The target is a heme-binding protein from a Deltaproteobacteria bacterium; the sequence shown may be one domain of it.

Target sequence: MSSKSSATHVNPLGGTMQSQLSLGLEEAQRAIAAVFEQAAKDGRAVAVAVVDNHGELIACARMNGAHARVLRHAIRKAHTAAIMGRDTTQFKKDMEAAGRILDDYGDPTLTTLQGGLVVRVDKQIVGAIASGGSPRMRDVEMAKIGLDAMGL

The binder is a 65-residue minibinder containing four strands. Its starting sequence is as follows.

Starting design: DYDFEDADLVAKVKDPKTGDKVEIYYDAKTGATLIIIFLEEKEKAINIYISKDKNGKITIKRLNE

The model does not place this starting design on the target with any confidence, so there are no dependable contacts to describe yet. Every pose and verdict below is a structure prediction model's opinion of the interface, not a laboratory measurement. Each candidate is compared with the reference, meaning the best design so far.

## Methionine in place of Ile36

The first candidate carries one mutation on the binder's third strand, methionine in place of Ile36. It is predicted to be advantageous and becomes the reference. Met36 now rests against the target's Asp42 and Arg44. Isoleucine's contacts were never reliably defined, so the gain cannot be traced to a particular contact, though methionine's long, flexible side chain plausibly suits this surface.

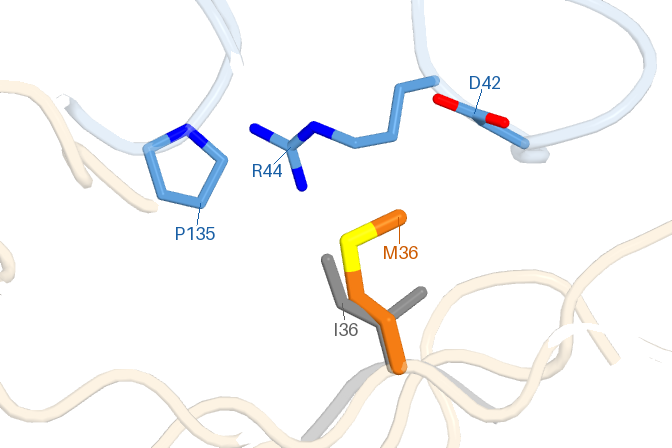
Methionine (orange) in place of the binder's Ile36 (gray), near target residues Asp42, Arg44 and Pro135 (blue). Here and below, any dashes link polar atoms that lie close in one sampled model; the discussion ignores those that don't recur across predictions.

## Lysine in place of Tyr25, isoleucine in place of Leu34

This candidate pairs two mutations on neighboring strands: lysine in place of Tyr25 and isoleucine in place of Leu34. Together they are predicted to be severely damaging, and the reference stands. In the reference, both original side chains lie against the target's Pro135. The candidate has no dependable placement, so its contacts cannot be compared, and the pair does not show which mutation does the harm.

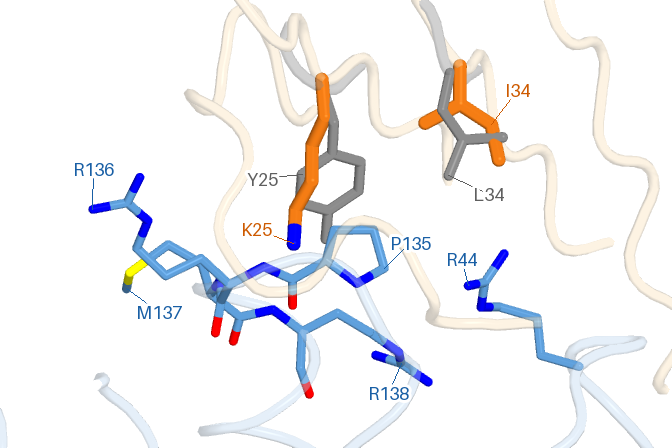
Lysine in place of Tyr25 and isoleucine in place of Leu34, laid onto the earlier design's pose near target residues Arg44, Pro135, Arg136, Met137 and Arg138.

## Tryptophan in place of Phe4

Here the mutation is tryptophan in place of Phe4, in a binder loop. The calculation finds it neutral, so the reference is kept. Both aromatic side chains sit against the target's Pro135. Elsewhere, the binder's Asn47 picks up a hydrogen bond to the target's Arg44, without a visible benefit to the prediction.

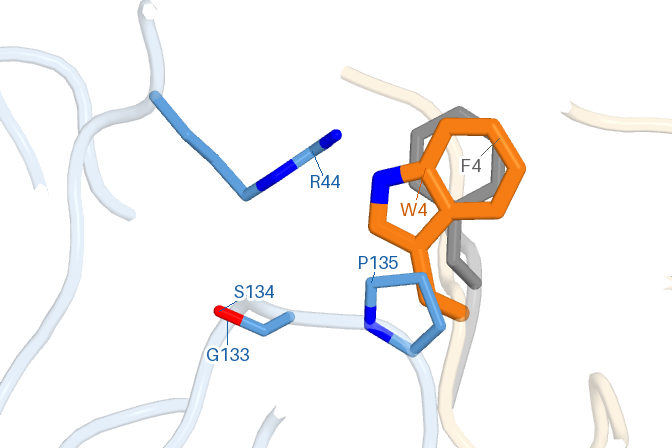
Tryptophan in place of Phe4, beside target residues Arg44, Gly133, Ser134 and Pro135.

## Asparagine in place of Asp1

At the binder's first residue, the mutation is asparagine in place of Asp1. It is predicted to be tolerated, with no real change, and the reference remains. Neither side chain holds a lasting contact with the target. That fits the result: removing a negative charge should matter little where the charge has no settled partner.

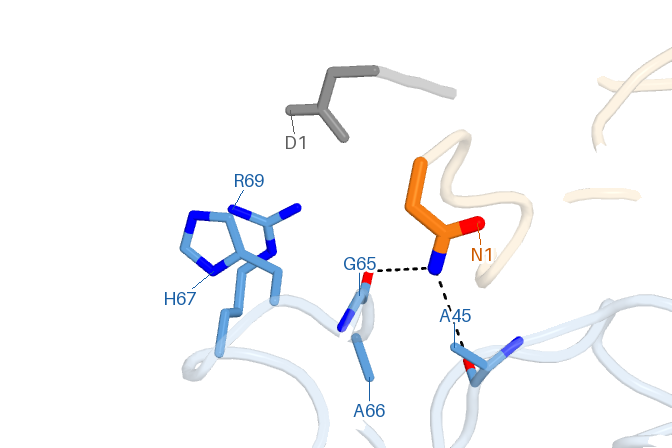
Asparagine in place of Asp1, with target residues Ala45, Gly65, Ala66, His67 and Arg69 nearby.

## Glutamate in place of Asp8, threonine in place of Met36

This candidate combines glutamate in place of Asp8, on the first strand, with threonine in place of Met36, on the third. Predicted affinity is about the same, and the reference is retained. Glu8 keeps the salt bridge to the target's Arg136, as expected when one acid replaces another. Thr36 gives up methionine's contact with Asp42 and Arg44 but forms a hydrogen bond to Arg44. Since the mutations come together, any opposing effects stay hidden.

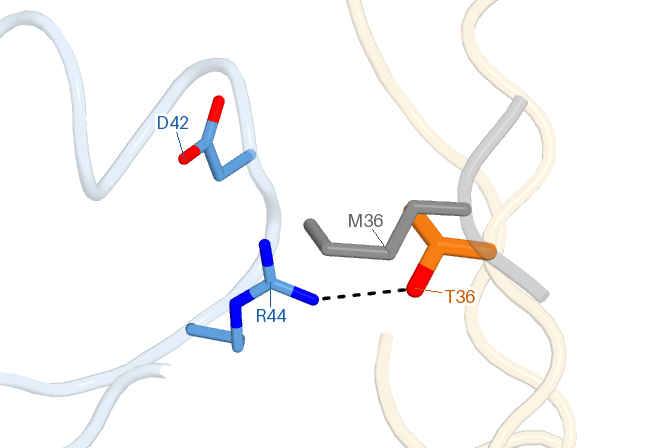
Threonine in place of Met36, near target residues Asp42 and Arg44.

## Phenylalanine in place of Ala7

The next mutation is phenylalanine in place of Ala7, in the loop before the first strand. It is favored by the calculation and becomes the reference. Ala7 only grazes the target's Arg136, whereas Phe7 forms a hydrogen bond to it, backbone to backbone. The binder's Asn47 also gains a hydrogen bond to Arg44. The larger aromatic side chain may help settle this loop, though that is an inference.

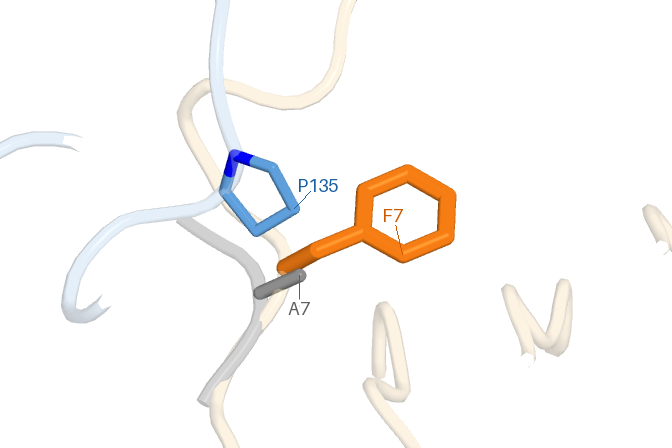
Phenylalanine in place of Ala7, beside the target's Pro135.

## Tyrosine in place of Phe4, tyrosine in place of Glu23

Two tyrosines enter together, one in place of Phe4 and one in place of Glu23. The candidate is expected to be a weaker binder, and the reference stands. Tyr4 retains phenylalanine's contacts with the target's Arg44 and Pro135, while Tyr23 loses glutamate's faint touch on Arg138. The binder's Leu9 also lets go of Met137. The separate contributions remain unknown.

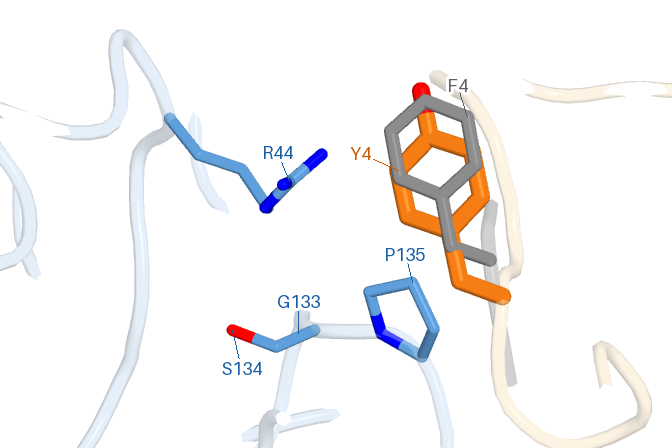
Tyrosine in place of Phe4, near target residues Arg44, Gly133, Ser134 and Pro135.

## Glutamate in place of Phe7

This candidate places glutamate in place of Phe7. It is strongly disfavored by the calculation, so the reference is unchanged. The backbone hydrogen bond between Phe7 and the target's Arg136 can no longer be relied on, because the whole placement becomes uncertain. A negative charge might seem suited to an arginine, but that possible attraction evidently does not rescue the prediction.

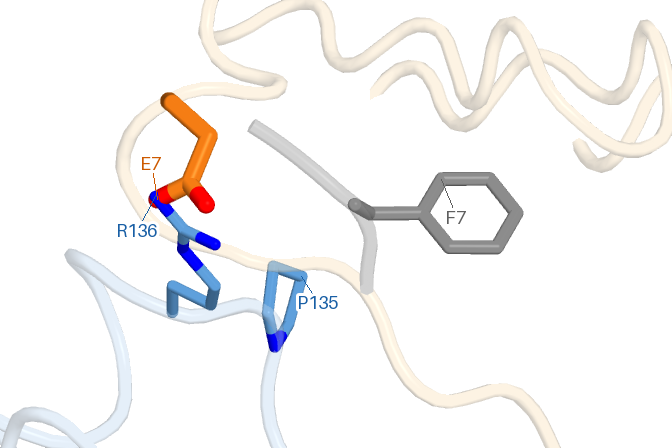
Glutamate in place of Phe7, laid onto the earlier design's pose near target residues Pro135 and Arg136.

## Methionine in place of Glu5, arginine in place of Glu43

The mutations here are methionine in place of Glu5 and arginine in place of Glu43. Together they are predicted to diminish binding, and the reference stays. Glu5's hydrogen bond to the target's His73 gives way to contact with Leu113 and a hydrogen bond from Met5's backbone to Arg136. At position 43, a salt bridge with Lys41 becomes a meeting of two positive charges. That repulsion is a plausible contributor, but it is not isolated here.

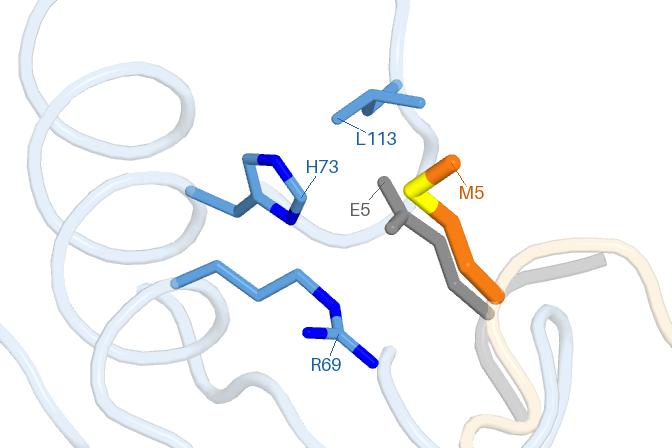
Methionine in place of Glu5, near target residues Arg69, His73 and Leu113.

## Valine in place of Phe7

Position 7 is tested again, with valine in place of Phe7. The mutation is predicted to be severely damaging, and the reference is kept. As with glutamate, the placement is no longer dependable. Both results fit a preference for the large aromatic side chain. Size alone is not the full story, however, since the even smaller Ala7 earlier allowed a confident placement.

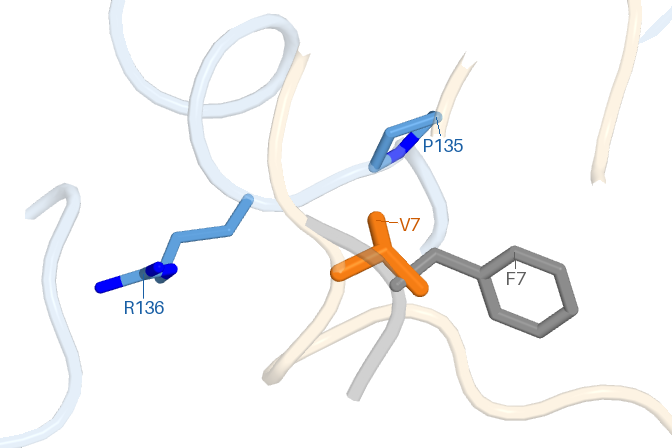
Valine in place of Phe7, laid beside target residues Pro135 and Arg136.

## Glutamate in place of Tyr25

On the second strand, the mutation is glutamate in place of Tyr25. Predicted affinity is far lower, and the reference remains. Tyr25 had rested against the target's Pro135; with Glu25, no trustworthy arrangement survives. This time the mutation stands alone, so the loss belongs to it, but the contacts do not show why.

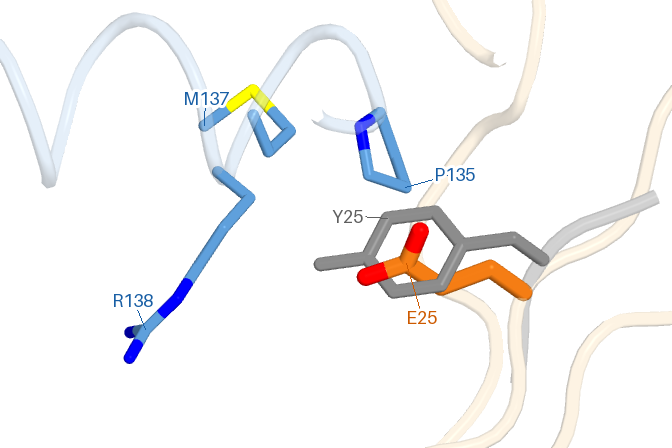
Glutamate in place of Tyr25, near target residues Pro135, Met137 and Arg138.

## Tryptophan in place of Phe4, with Phe7 present

Tryptophan in place of Phe4 is now tried in the reference that carries Phe7. The candidate is expected to be a stronger binder and becomes the reference. Phe4 touches the target's Arg44 and Pro135; Trp4 reaches those two plus Gly133 and Ser134. Its larger aromatic surface probably explains the broader contact. The same mutation was neutral before Phe7 was present, so its value appears to depend on the surrounding design.

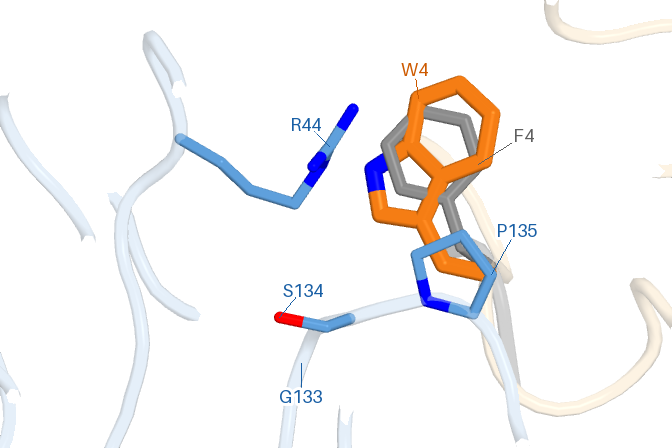
Tryptophan in place of Phe4, across target residues Arg44, Gly133, Ser134 and Pro135.

## Threonine in place of Met36

Threonine in place of Met36 is now examined alone. It is predicted to be damaging, and the reference stands. Thr36 gains a hydrogen bond to the target's Arg44 but loses contact with Asp42, and Trp4 no longer rests on Arg44. New salt bridges, from Asp6 to Arg136 and from Lys12 to Glu141, do not offset the change. Threonine's shorter side chain likely covers less of the surface.

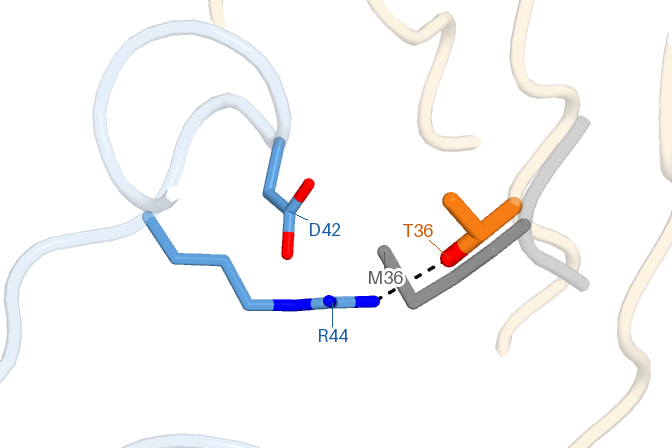
Threonine in place of Met36, near target residues Asp42 and Arg44.

## Asparagine in place of Asp6, aspartate in place of Tyr25

This candidate joins asparagine in place of Asp6 with aspartate in place of Tyr25. The pair is predicted to boost binding and becomes the reference. Asn6 still only brushes the target's Arg136, and Asp25 still rests against Pro135. The binder's Lys12 gains a salt bridge with Glu141, while Asp3 loses one with Arg69. Neither mutation can claim the credit, and the contacts do not explain why aspartate fares well here when glutamate failed.

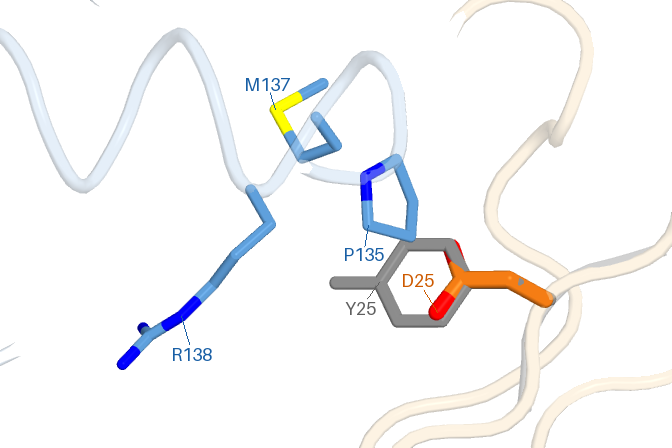
Aspartate in place of Tyr25, near target residues Pro135, Met137 and Arg138.

## Tryptophan in place of Asp25, histidine in place of Met36

The mutations are tryptophan in place of Asp25 and histidine in place of Met36. The combination is predicted to be severely damaging, and the reference is retained. Trp25 touches both Pro135 and Arg138 of the target, and His36 stays against Asp42. Yet Trp4 loses Arg44, and Lys12 loses its salt bridge with Glu141. These losses may contribute, but they hardly account for so large a drop.

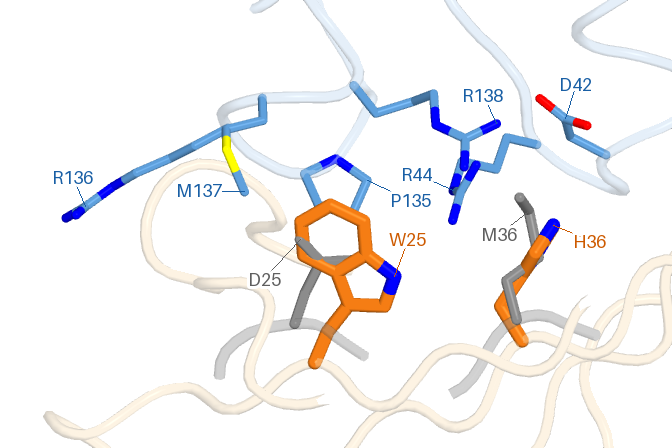
Tryptophan in place of Asp25 and histidine in place of Met36, near target residues Asp42, Arg44, Pro135, Arg136, Met137 and Arg138.

## Methionine in place of Leu34

On the third strand, the mutation is methionine in place of Leu34. It is disfavored by the calculation, and the reference stays. Leu34 sits against the target's Pro135, but Met34 merely skims Arg44. Trp4 and Asn47 also lose their contacts with Arg44. Both side chains are hydrophobic, so the lost contacts are a likelier explanation than polarity.

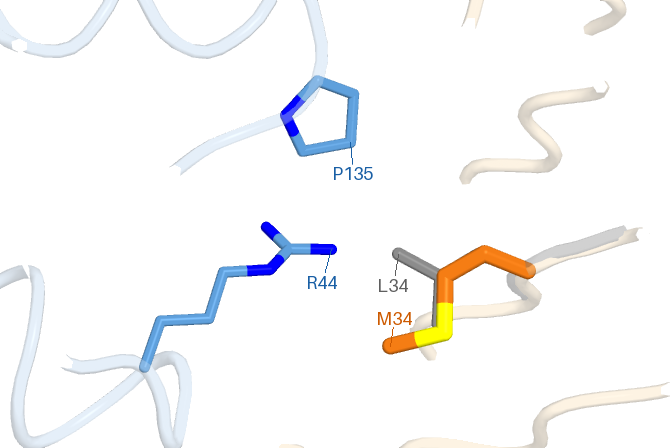
Methionine in place of Leu34, near target residues Arg44 and Pro135.

## Glutamine in place of Glu43

On the fourth strand, the mutation is glutamine in place of Glu43. It is predicted to be tolerated, with essentially no change, and the reference is kept. The salt bridge with the target's Lys41 is replaced by a hydrogen bond, and the side chain still lies against that lysine. Being polar and uncharged, glutamine plausibly preserves enough of the interaction, even though Trp4 and Asn47 lose contact with Arg44.

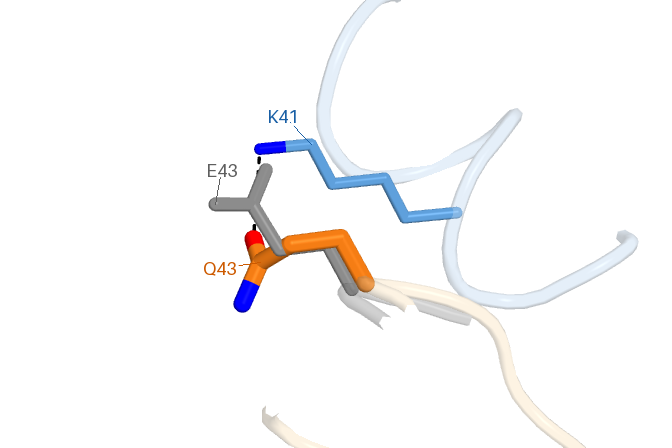
Glutamine in place of Glu43, beside the target's Lys41.

## Lysine in place of Glu23, asparagine in place of Phe38

This candidate brings together lysine in place of Glu23 and asparagine in place of Phe38. Predicted affinity is far lower, and the reference remains. Glu23 lies near the target's Glu141, a like-charge pairing that lysine might be expected to relieve. Phe38 rests against Lys41, and asparagine is smaller and more polar. With no dependable placement for the candidate, the two effects cannot be separated.

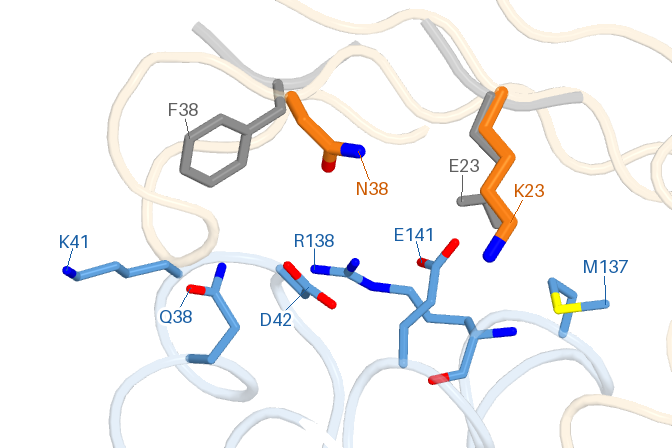
Lysine in place of Glu23 and asparagine in place of Phe38, laid onto the earlier design's pose near target residues Gln38, Lys41, Asp42, Met137, Arg138 and Glu141.

## The best design and what this target wants

The overall best is the reference carrying Trp4, Asn6, Phe7, Asp25 and Met36. It is predicted to be far better than the starting design, with a confident placement.

Best design: DYDWENFDLVAKVKDPKTGDKVEIDYDAKTGATLIMIFLEEKEKAINIYISKDKNGKITIKRLNE

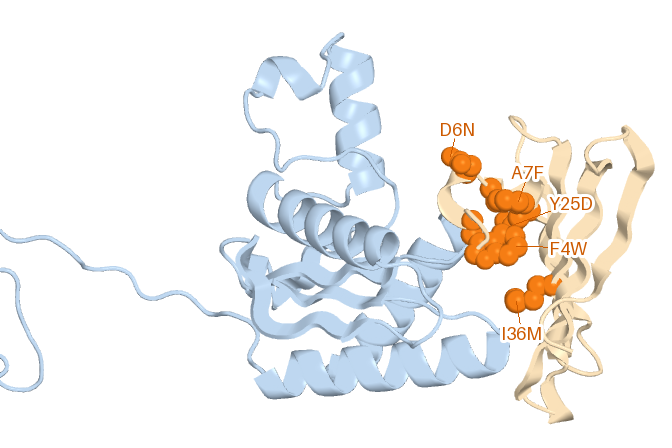
The whole complex, with the target in pale blue, the binder in pale orange and the side chains changed from the start as orange spheres.

The predictions favor a broad aromatic side chain at binder position 4, where tryptophan covers the target's Arg44 and the loop from Gly133 to Pro135, at least once Phe7 is present. At position 7 they favor phenylalanine; glutamate and valine are best avoided. Leucine suits position 34, against Pro135, better than methionine does.

Position 36 favors methionine, which lies against Asp42. Threonine is weaker when tested alone, and histidine fails only in a pair, so its own effect is uncertain. Position 25 is less predictable: aspartate appears in the best design and glutamate fails, so acidity alone is no guide. Lysine and tryptophan there also belong to failed pairs.

Charge matters near the target's Lys41. Glutamate or glutamine at position 43 is acceptable, while arginine is a risk seen only in combination. Asp8 meets Arg136, and glutamate appears able to do the same. Keeping Phe38 against Lys41 is prudent, though its replacement was never tested alone. Asn47, which hydrogen-bonds to Arg44 and to the backbone of Asp42, is also worth preserving, although no mutation tests it directly.